A binder for this site has to cover a surface of mixed chemistry, where nonpolar side chains lie among hydroxyl groups and charges of both signs. Covering the nonpolar parts also strips water from their polar neighbours, which then need new partners.

The target is an HTH MarR-type domain-containing protein: MCHDELMDKIDLILAQWRQARPDLDCASMAVIGRLGRLVSHLEKTLADNFARFGLKDGEFDVLATLRRAGDDGQLSPTELYTSLLLTSGAISKRLDRLEAAGWVLRQPHPDDRRAMRVQLTASGRALVDQALEAHLATQEAALAALAPEQRAQLAALLKQWLQGFPGETTG

The starting design is a helical minibinder of 69 residues: NKKMEEVEKEQIKLFEENEDDEDFSESDFQFLLAIVVDKFVKELDDEEFEKMKELFYKLYLEFMEKKKQ

This is the structural model for those sequences.
């Protein structure tokens, strides 16, 4: 096996627990511990990359959601709320900053001015397209240790694992 | 009536989904209202729409009282 014999930090932790509590089966840490360390590295790396575009926590996700909404980049508040898996307050705060930056507009719905639409501006579209390209390059680099077939296997396992949690299946 | 009962249930659900938001503000309240409006505006006449807004403000006050705890 290629690098399975090399000690990483989680292997060391497992060995320490085996010594300290030989009565316990700590094998779950091999998965859960590594996932936690990967999330920490990825969160930092991705956040640093988005910061180069002036984007703060979760702002890229708002822009990307609008960008995926077709050519006009426009969604209702309900569509944003259901798509983003954020509280309404978290979405509102992000929209405030994105609108102040000129990347989104909140405007009356053309069919009924009491309703609202959120729309990506021309500059917002240009920003998110550039940020997306950089984001994908960063993800490719972060996955470089895995062959394409290993990435597909991992994606399938993560998908299966997520199905065991509330709200993670498509409705 | 059944329509206004559905409006109330949806509003309660939205507040419950957001009860863990510690930094909820006035602008956040307006976005939550915008979600409810988006969902029901075409189904309500002017009187029902005003009742929906009155109910929403009542639930908002109750929601904010709970967050003080």
């Amino acid at each position: 096996m290629c690098h399975d014999e090399l000690m990483d930090k989680i292997d060391l932790i497992l060995a320490q627990w085996r010594q300290a509590r030989p009565d316990l089966d700590c094998a779950s840490m091999a998965v859960i511990g590594r996932l936690g360390r990967l999330v920490s590295h990825l969160e930092k790396t991705l956040a640093d990359n988005f910061a180069r575009f002036g984007l703060k926590d979760g702002e890229f996700d708002v822009l990307a959601t609008l960008r995926r909404a077709g050519d006009d980049g426009q969604l209702s508040p309900t569509e944003l709320y259901t798509s983003l898996l954020l509280t309404s307050g978290a979405i509102s705060k992000r929209l405030d900053r994105l609108e102040a930056a000129g990347w989104v507009l909140r405007q009356p719905h053309p069919d009924d001015r009491r309703a609202m639409r959120v729309q990506l501006t021309a500059s917002g579209r240009a920003l998110v397209d550039q940020a997306l390209e950089a984001h994908l390059a960063t993800q490719e680099a972060a996955l470089a240790a895995l062959a394409p077939e290993q990435r597909a296997q991992l994606a399938a396992l993560l998908k299966q694992w997520l199905q065991g949690f509330p709200g993670e299946t498509t409705g | 009536n059944k329509k206004m009962e559905e409006v109330e249930k949806e509003q309660i659900k939205l507040f419950e989904e957001n009860e863990d938001d510690e930094d909820f503000s006035e602008s956040d309240f307006q976005f939550l209202l915008a979600i409810v409006v988006d969902k029901f505006v075409k189904e309500l006449d002017d009187e029902e729409f005003e009742k929906m807004k009155e109910l929403f403000y009542k639930l908002y006050l109750e929601f904010m009282e709970k967050k003080k705890q």

Every structure and outcome here is computed, and nothing said about binding has been measured. Each trial is compared with the working design, the best so far. Residues numbered up to 49 below are the binder's, and those from 76 upward are the target's.

## Trial 1: Position 34

Ala34→Val gives a predicted loss and is not kept. In the binder's second helix, alanine rests against the target's Pro77 and Met116. Valine reaches the same partners, so its extra bulk may simply crowd them.

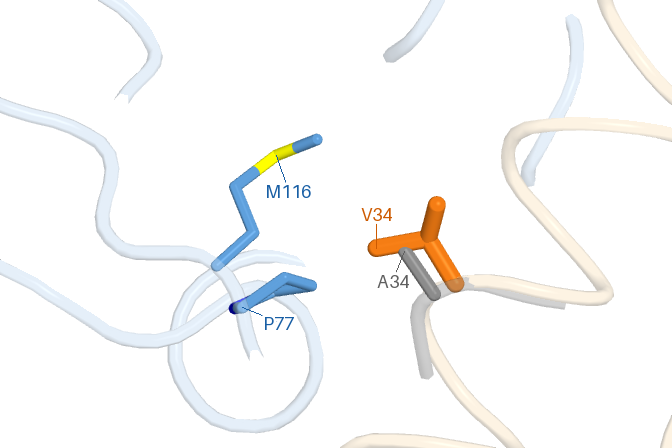
Ala34→Val beside Pro77 and Met116, with the old side chain gray, the new one orange and target residues blue. These views use one predicted model apiece and draw its polar contacts as dashes; the text counts only contacts that most of the models share.

## Trial 2: Position 31

With Phe31→Leu, predicted binding is weaker, so phenylalanine stays. Its ring extends from the second helix to the target's Pro77, Ser88, Ile91, Ser92 and Leu95. Leucine loses Pro77 and Leu95, and binder residues 21, 23 and 27 lose hydrogen bonds. The smaller side chain probably underfills this patch.

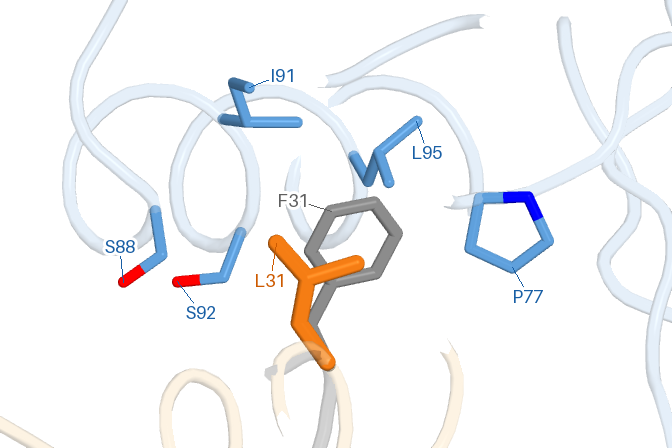
Phe31→Leu among Pro77, Ser88, Ile91, Ser92 and Leu95.

## Trial 3: Position 41

Val41→Thr leaves the prediction about level and is not adopted. Valine, late in the second helix, lies against the target's Arg114. The similarly shaped threonine hydrogen-bonds to Asp112 and Arg114, while the binder's Ala34 loses touch with Met116. The new bonds may only replace ones made with water.

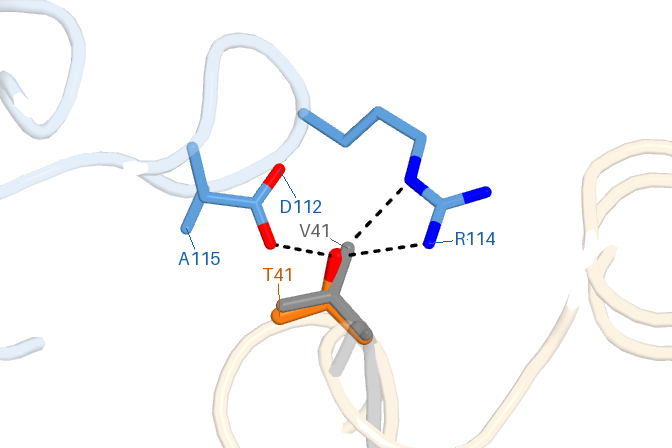
Val41→Thr near Asp112, Arg114 and Ala115.

## Trial 4: Position 38

Asp38→Pro brings a large predicted loss and is discarded. Aspartate hydrogen-bonds to the target's Ser76 and to both side chain and backbone of Thr78. Proline cannot do this and may distort the second helix, though the variant yields no reliable pose to inspect.

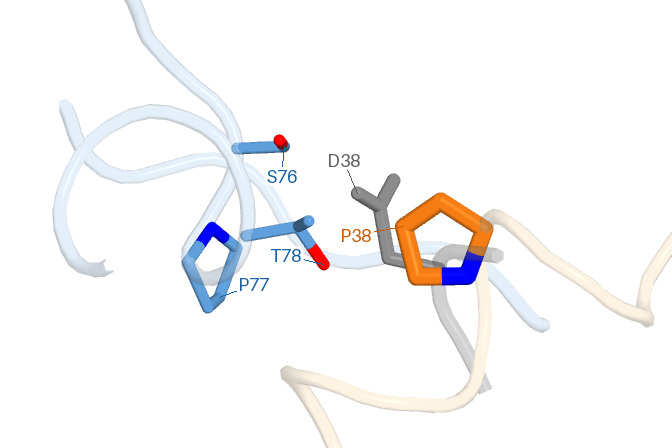
Asp38→Pro with Ser76, Pro77 and Thr78.

## Trial 5: Position 18

Asn18→Asp comes out ahead in the prediction and enters the working design. From the first helix, asparagine hydrogen-bonds to the target's Tyr81 and Ser88. Aspartate bonds instead to Thr87, Ser88 and the Gly89 backbone, while the binder's Asp21 trades its bond with Thr87 for a salt bridge with Lys93. A target helix begins here, and its exposed backbone NH groups plausibly favor a negative charge.

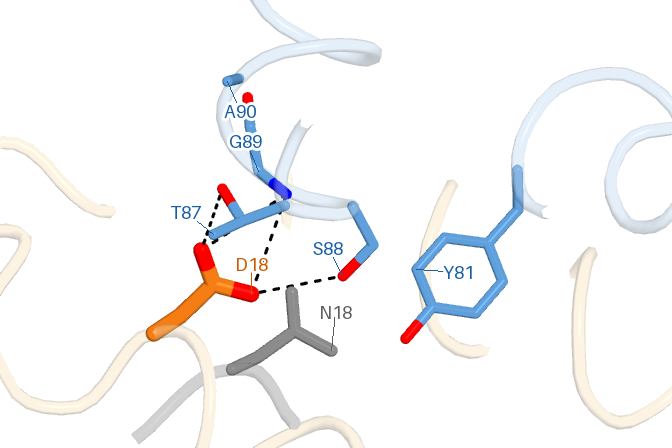
Asn18→Asp near Tyr81, Thr87, Ser88, Gly89 and Ala90.

## Trial 6: Position 31

After Phe31→Met, the modelled interface deteriorates sharply, and the edit is dropped. No dependable pose emerges. Together with the leucine result, this suggests that the patch between the target's Pro77 and Leu95 needs a broad, rigid ring and not merely a nonpolar group.

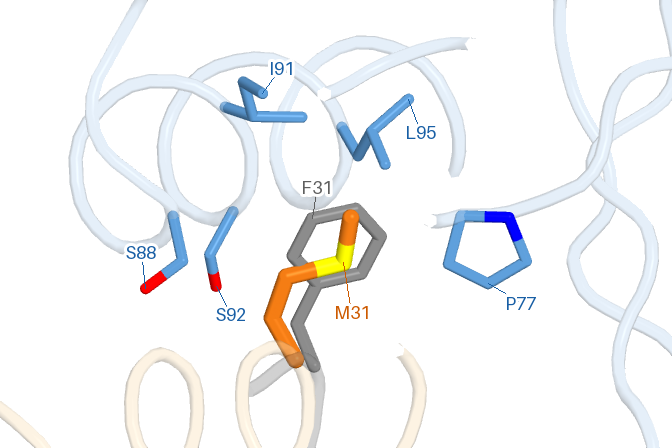
Phe31→Met with Pro77, Ser88, Ile91, Ser92 and Leu95.

## Trial 7: Position 32

Leu32→Gln produces a predicted gain and is carried forward. This second-helix leucine lies against the target's Ser88, whereas glutamine hydrogen-bonds to it. Farther off, the binder's Val41 reaches Asp112, and the Asp45 backbone bonds to Arg114. A bulky nonpolar group may be a poor neighbour for the serine hydroxyl.

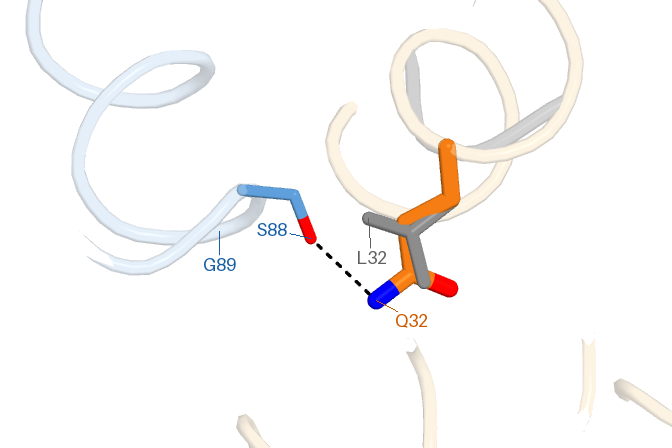
Leu32→Gln beside Ser88 and Gly89.

## Trial 8: Position 27

Ser27→Arg makes no appreciable difference to predicted binding, so serine remains. Early in the second helix, it hydrogen-bonds to the target's Asp96. Arginine forms salt bridges with Asp96 and Glu99 and retains the backbone bond to Ser92. It also approaches the target's Arg106, whose repulsion may cancel the benefit.

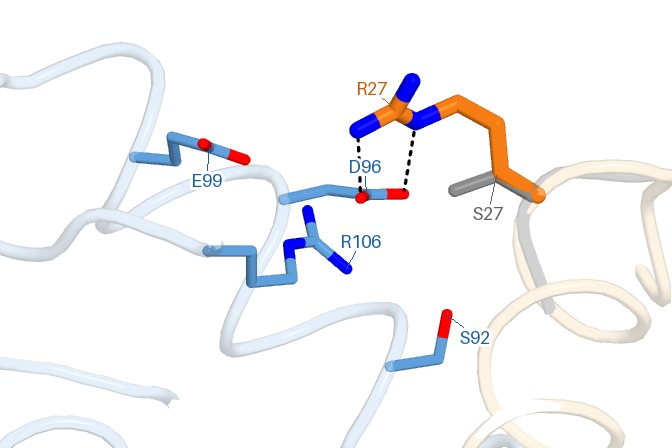
Ser27→Arg near Ser92, Asp96, Glu99 and Arg106.

## Trial 9: Position 38

The Asp38→Trp variant is predicted to bind much more weakly and is set aside. Tryptophan touches the target's Ser76, Thr78, His109 and Ala115 but makes none of aspartate's hydrogen bonds. As with proline, the likely cost is leaving these polar groups without their partner.

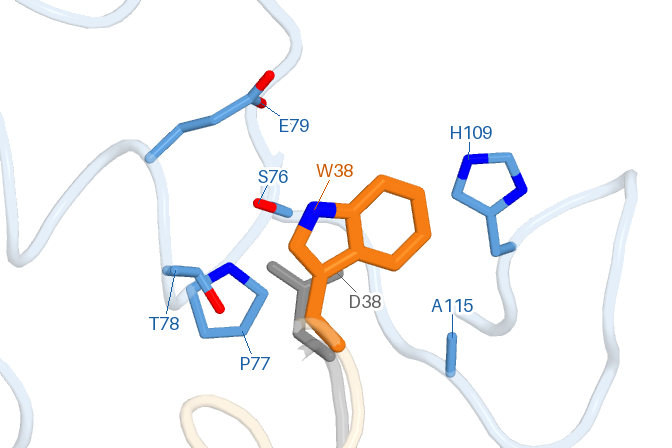
Asp38→Trp among Ser76, Pro77, Thr78, Glu79, His109 and Ala115.

## Trial 10: Position 34

Ala34→His comes out behind in the prediction, and alanine stays. Histidine still meets the target's Pro77 and Met116, but the binder's Asp38 loses contact with Pro77. Both larger replacements fare worse, which points to limited room.

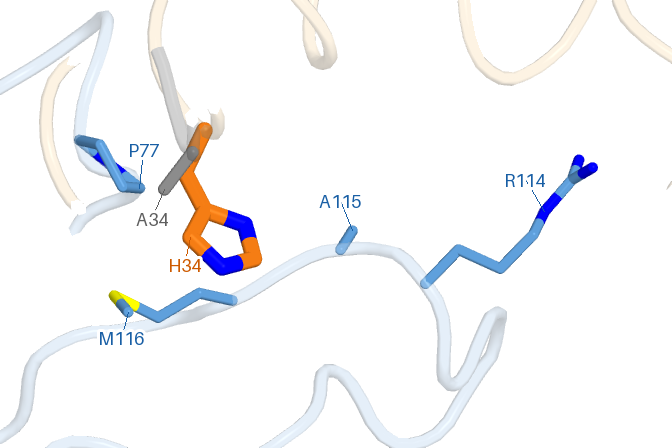
Ala34→His near Pro77, Arg114, Ala115 and Met116.

## Trial 11: Position 49

Predicted binding is weaker with Phe49→Glu, which is rejected. The third-helix phenylalanine lies against the target's Arg114. Glutamate keeps that contact and adds a salt bridge, but the binder's Asp45 loses its backbone bond to the same arginine. An aromatic face may suit arginine better than an exposed charge pair does, or may help hold the binder's helices together.

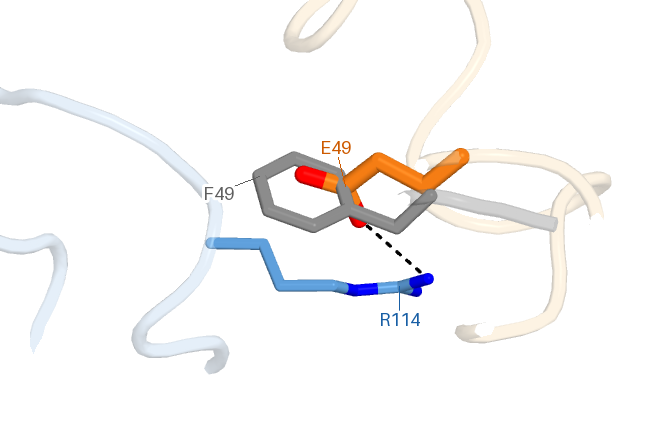
Phe49→Glu beside Arg114.

## Trial 12: Positions 27 and 32

With Ser27→Arg and Gln32→Ala together, the modelled interface improves, and both join the working design. Arg27 replaces serine's hydrogen bond to the target's Asp96 with a salt bridge, still close to Arg106. Ala32 only grazes Ser88, which the binder's Ile35 now touches, and binder residues 44 and 45 lose backbone bonds to Arg114.

Glutamine's hydrogen bond thus seems dispensable. Arginine alone made no difference, so the gain may come from alanine or from the pairing, but alanine is never tested separately.

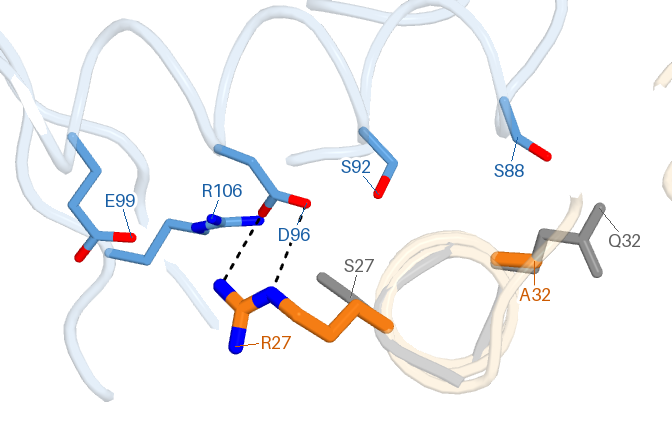
Ser27→Arg and Gln32→Ala with Ser88, Ser92, Asp96, Glu99 and Arg106.

## Trial 13: Positions 23 and 45

Asp23→Glu with Asp45→Asn falls far behind in the prediction, and neither is kept. Both sit in binder loops. Residue 23 only brushes the target's Lys93 before and after, and residue 45 goes from no stable contact to a marginal one with Arg114. These contacts neither explain the loss nor single out an edit.

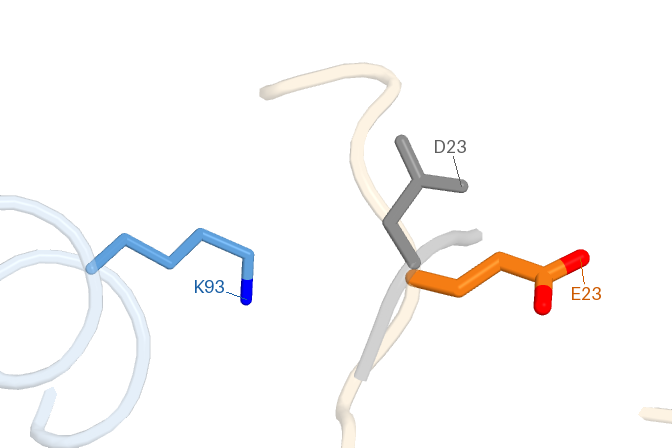
Asp23→Glu near Lys93.

## Trial 14: Position 28

Asp28→Gly causes a large predicted loss, so aspartate stays. From the second helix it touches the target's Gly89, hydrogen-bonds to Ser92 and forms a salt bridge with Lys93, despite the like-charged Asp96 nearby. Glycine offers only a backbone bond to Ser88, and the binder's Asp21 also loses its bridge to Lys93. The carboxylate appears to anchor this polar network.

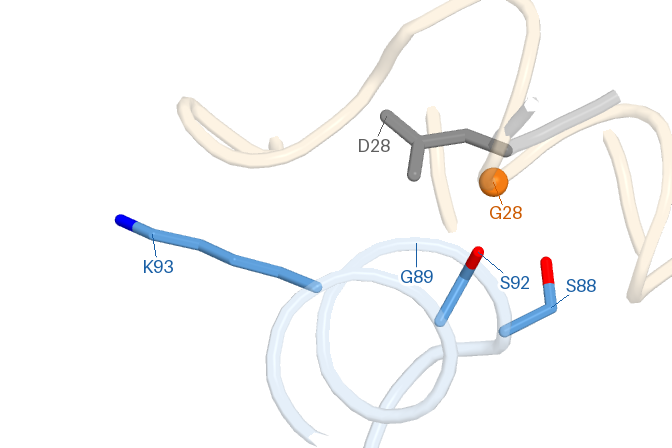
Asp28→Gly among Ser88, Gly89, Ser92 and Lys93.

## Trial 15: Position 14

Leu14→Phe makes predicted binding much weaker and is discarded. The first-helix leucine rests on the target's Tyr81, and phenylalanine touches Ser88 as well. No partner is lost, so the cause is unclear, though the ring may be too bulky.

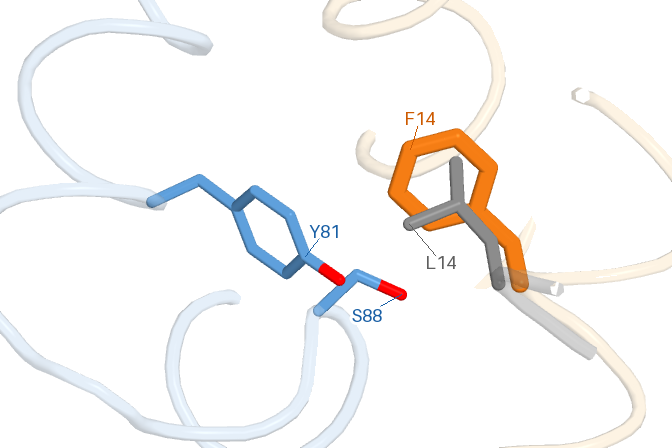
Leu14→Phe beside Tyr81 and Ser88.

## Trial 16: Position 24

The modelled interface deteriorates greatly with Phe24→Val, and phenylalanine is retained. This loop residue only skims the target's Gly89 and Lys93, and valine skims just Lys93. So small a difference hardly explains the result. Perhaps the ring supports the binder's own fold.

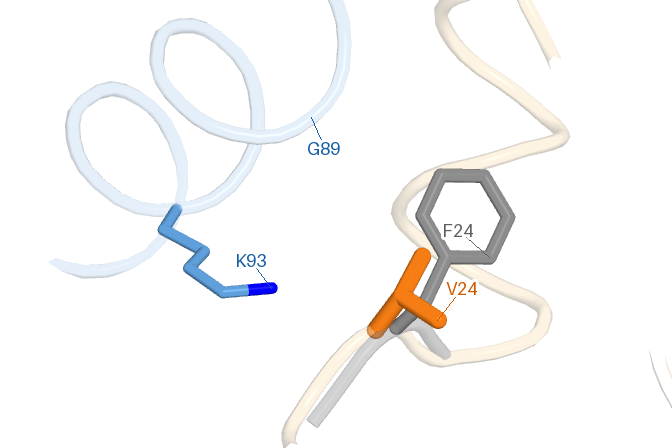
Phe24→Val near Gly89 and Lys93.

## Trial 17: Position 17

Glu17→Tyr is predicted to bind far more weakly and is dropped. Glutamate, in the first helix, hydrogen-bonds to the target's Tyr81 and touches Thr87. Tyrosine keeps only the Thr87 contact, suggesting that Tyr81 benefits from a well-placed acceptor.

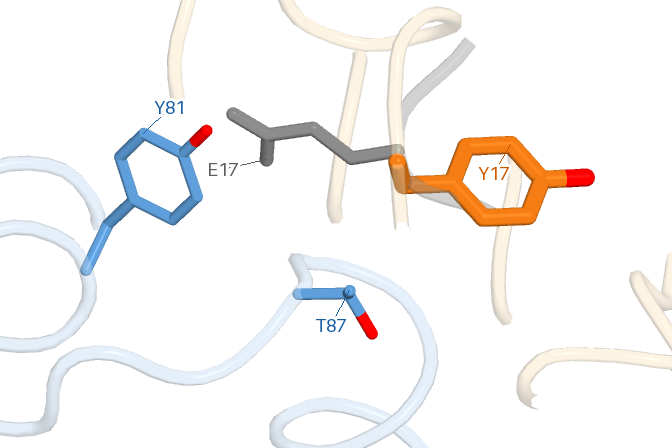
Glu17→Tyr beside Tyr81 and Thr87.

## Trial 18: Position 28

Asp28→Phe leads to a large predicted loss and is not adopted. The variant has no trustworthy pose. Like glycine, phenylalanine lacks a carboxylate for the target's Ser92 and Lys93, so the shared problem is probably chemistry more than size.

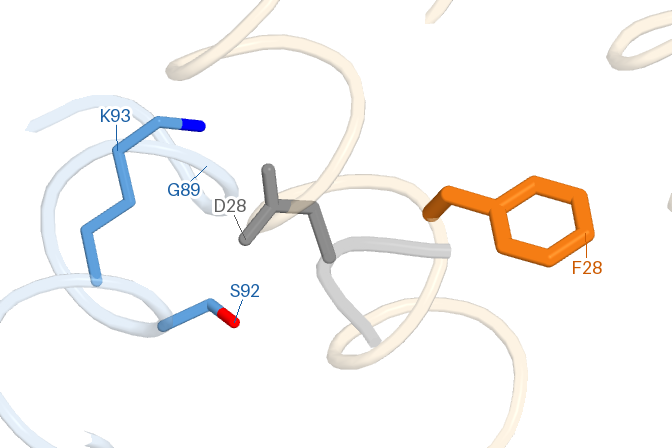
Asp28→Phe, laid onto the earlier design's pose, with Gly89, Ser92 and Lys93.

## What the target asks of a binder

The best design comes from trial 12 and differs from the start by Asn18→Asp, Ser27→Arg and Leu32→Ala. It comes out far ahead of the start in the prediction, with a confidently modelled interface.

Its sequence is: NKKMEEVEKEQIKLFEEDEDDEDFSERDFQFALAIVVDKFVKELDDEEFEKMKELFYKLYLEFMEKKKQ

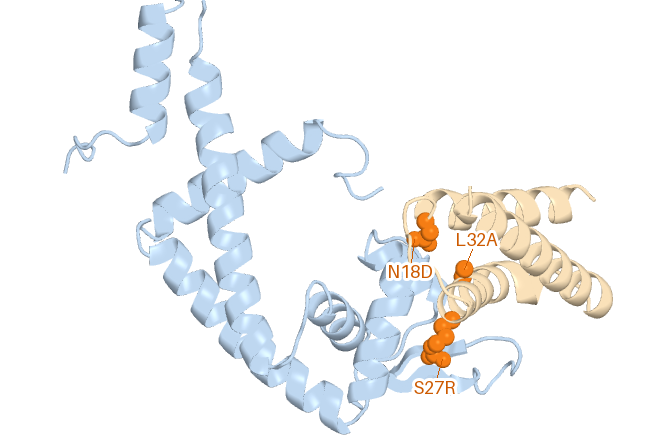
The final complex, with the target pale blue, the binder pale orange and side chains that differ from the start as orange spheres.

The predictions favor a fitted nonpolar centre. The binder's Phe31 spans the target's Pro77, Ile91, Leu95 and Met116, flanked by a small Ala34 and by Ile35. Farther out, Leu14 covers Tyr81, and Phe49 lies against Arg114.

Around this centre, the predictions favor precisely placed carboxylates: Glu17 for the target's Tyr81, Asp18 for Thr87 through Gly89, Asp28 for Ser92 and Lys93, and Asp38 for Ser76 and Thr78. There is more freedom at 27 and 41. At 32, glutamine, or alanine paired with Arg27, is preferred to leucine.

The models argue against removing those carboxylates, enlarging residues 14 or 34, and replacing the rings at 24, 31 or 49. Even binder loops with little target contact can be sensitive, and an extra salt bridge or hydrogen bond does not by itself ensure a predicted gain.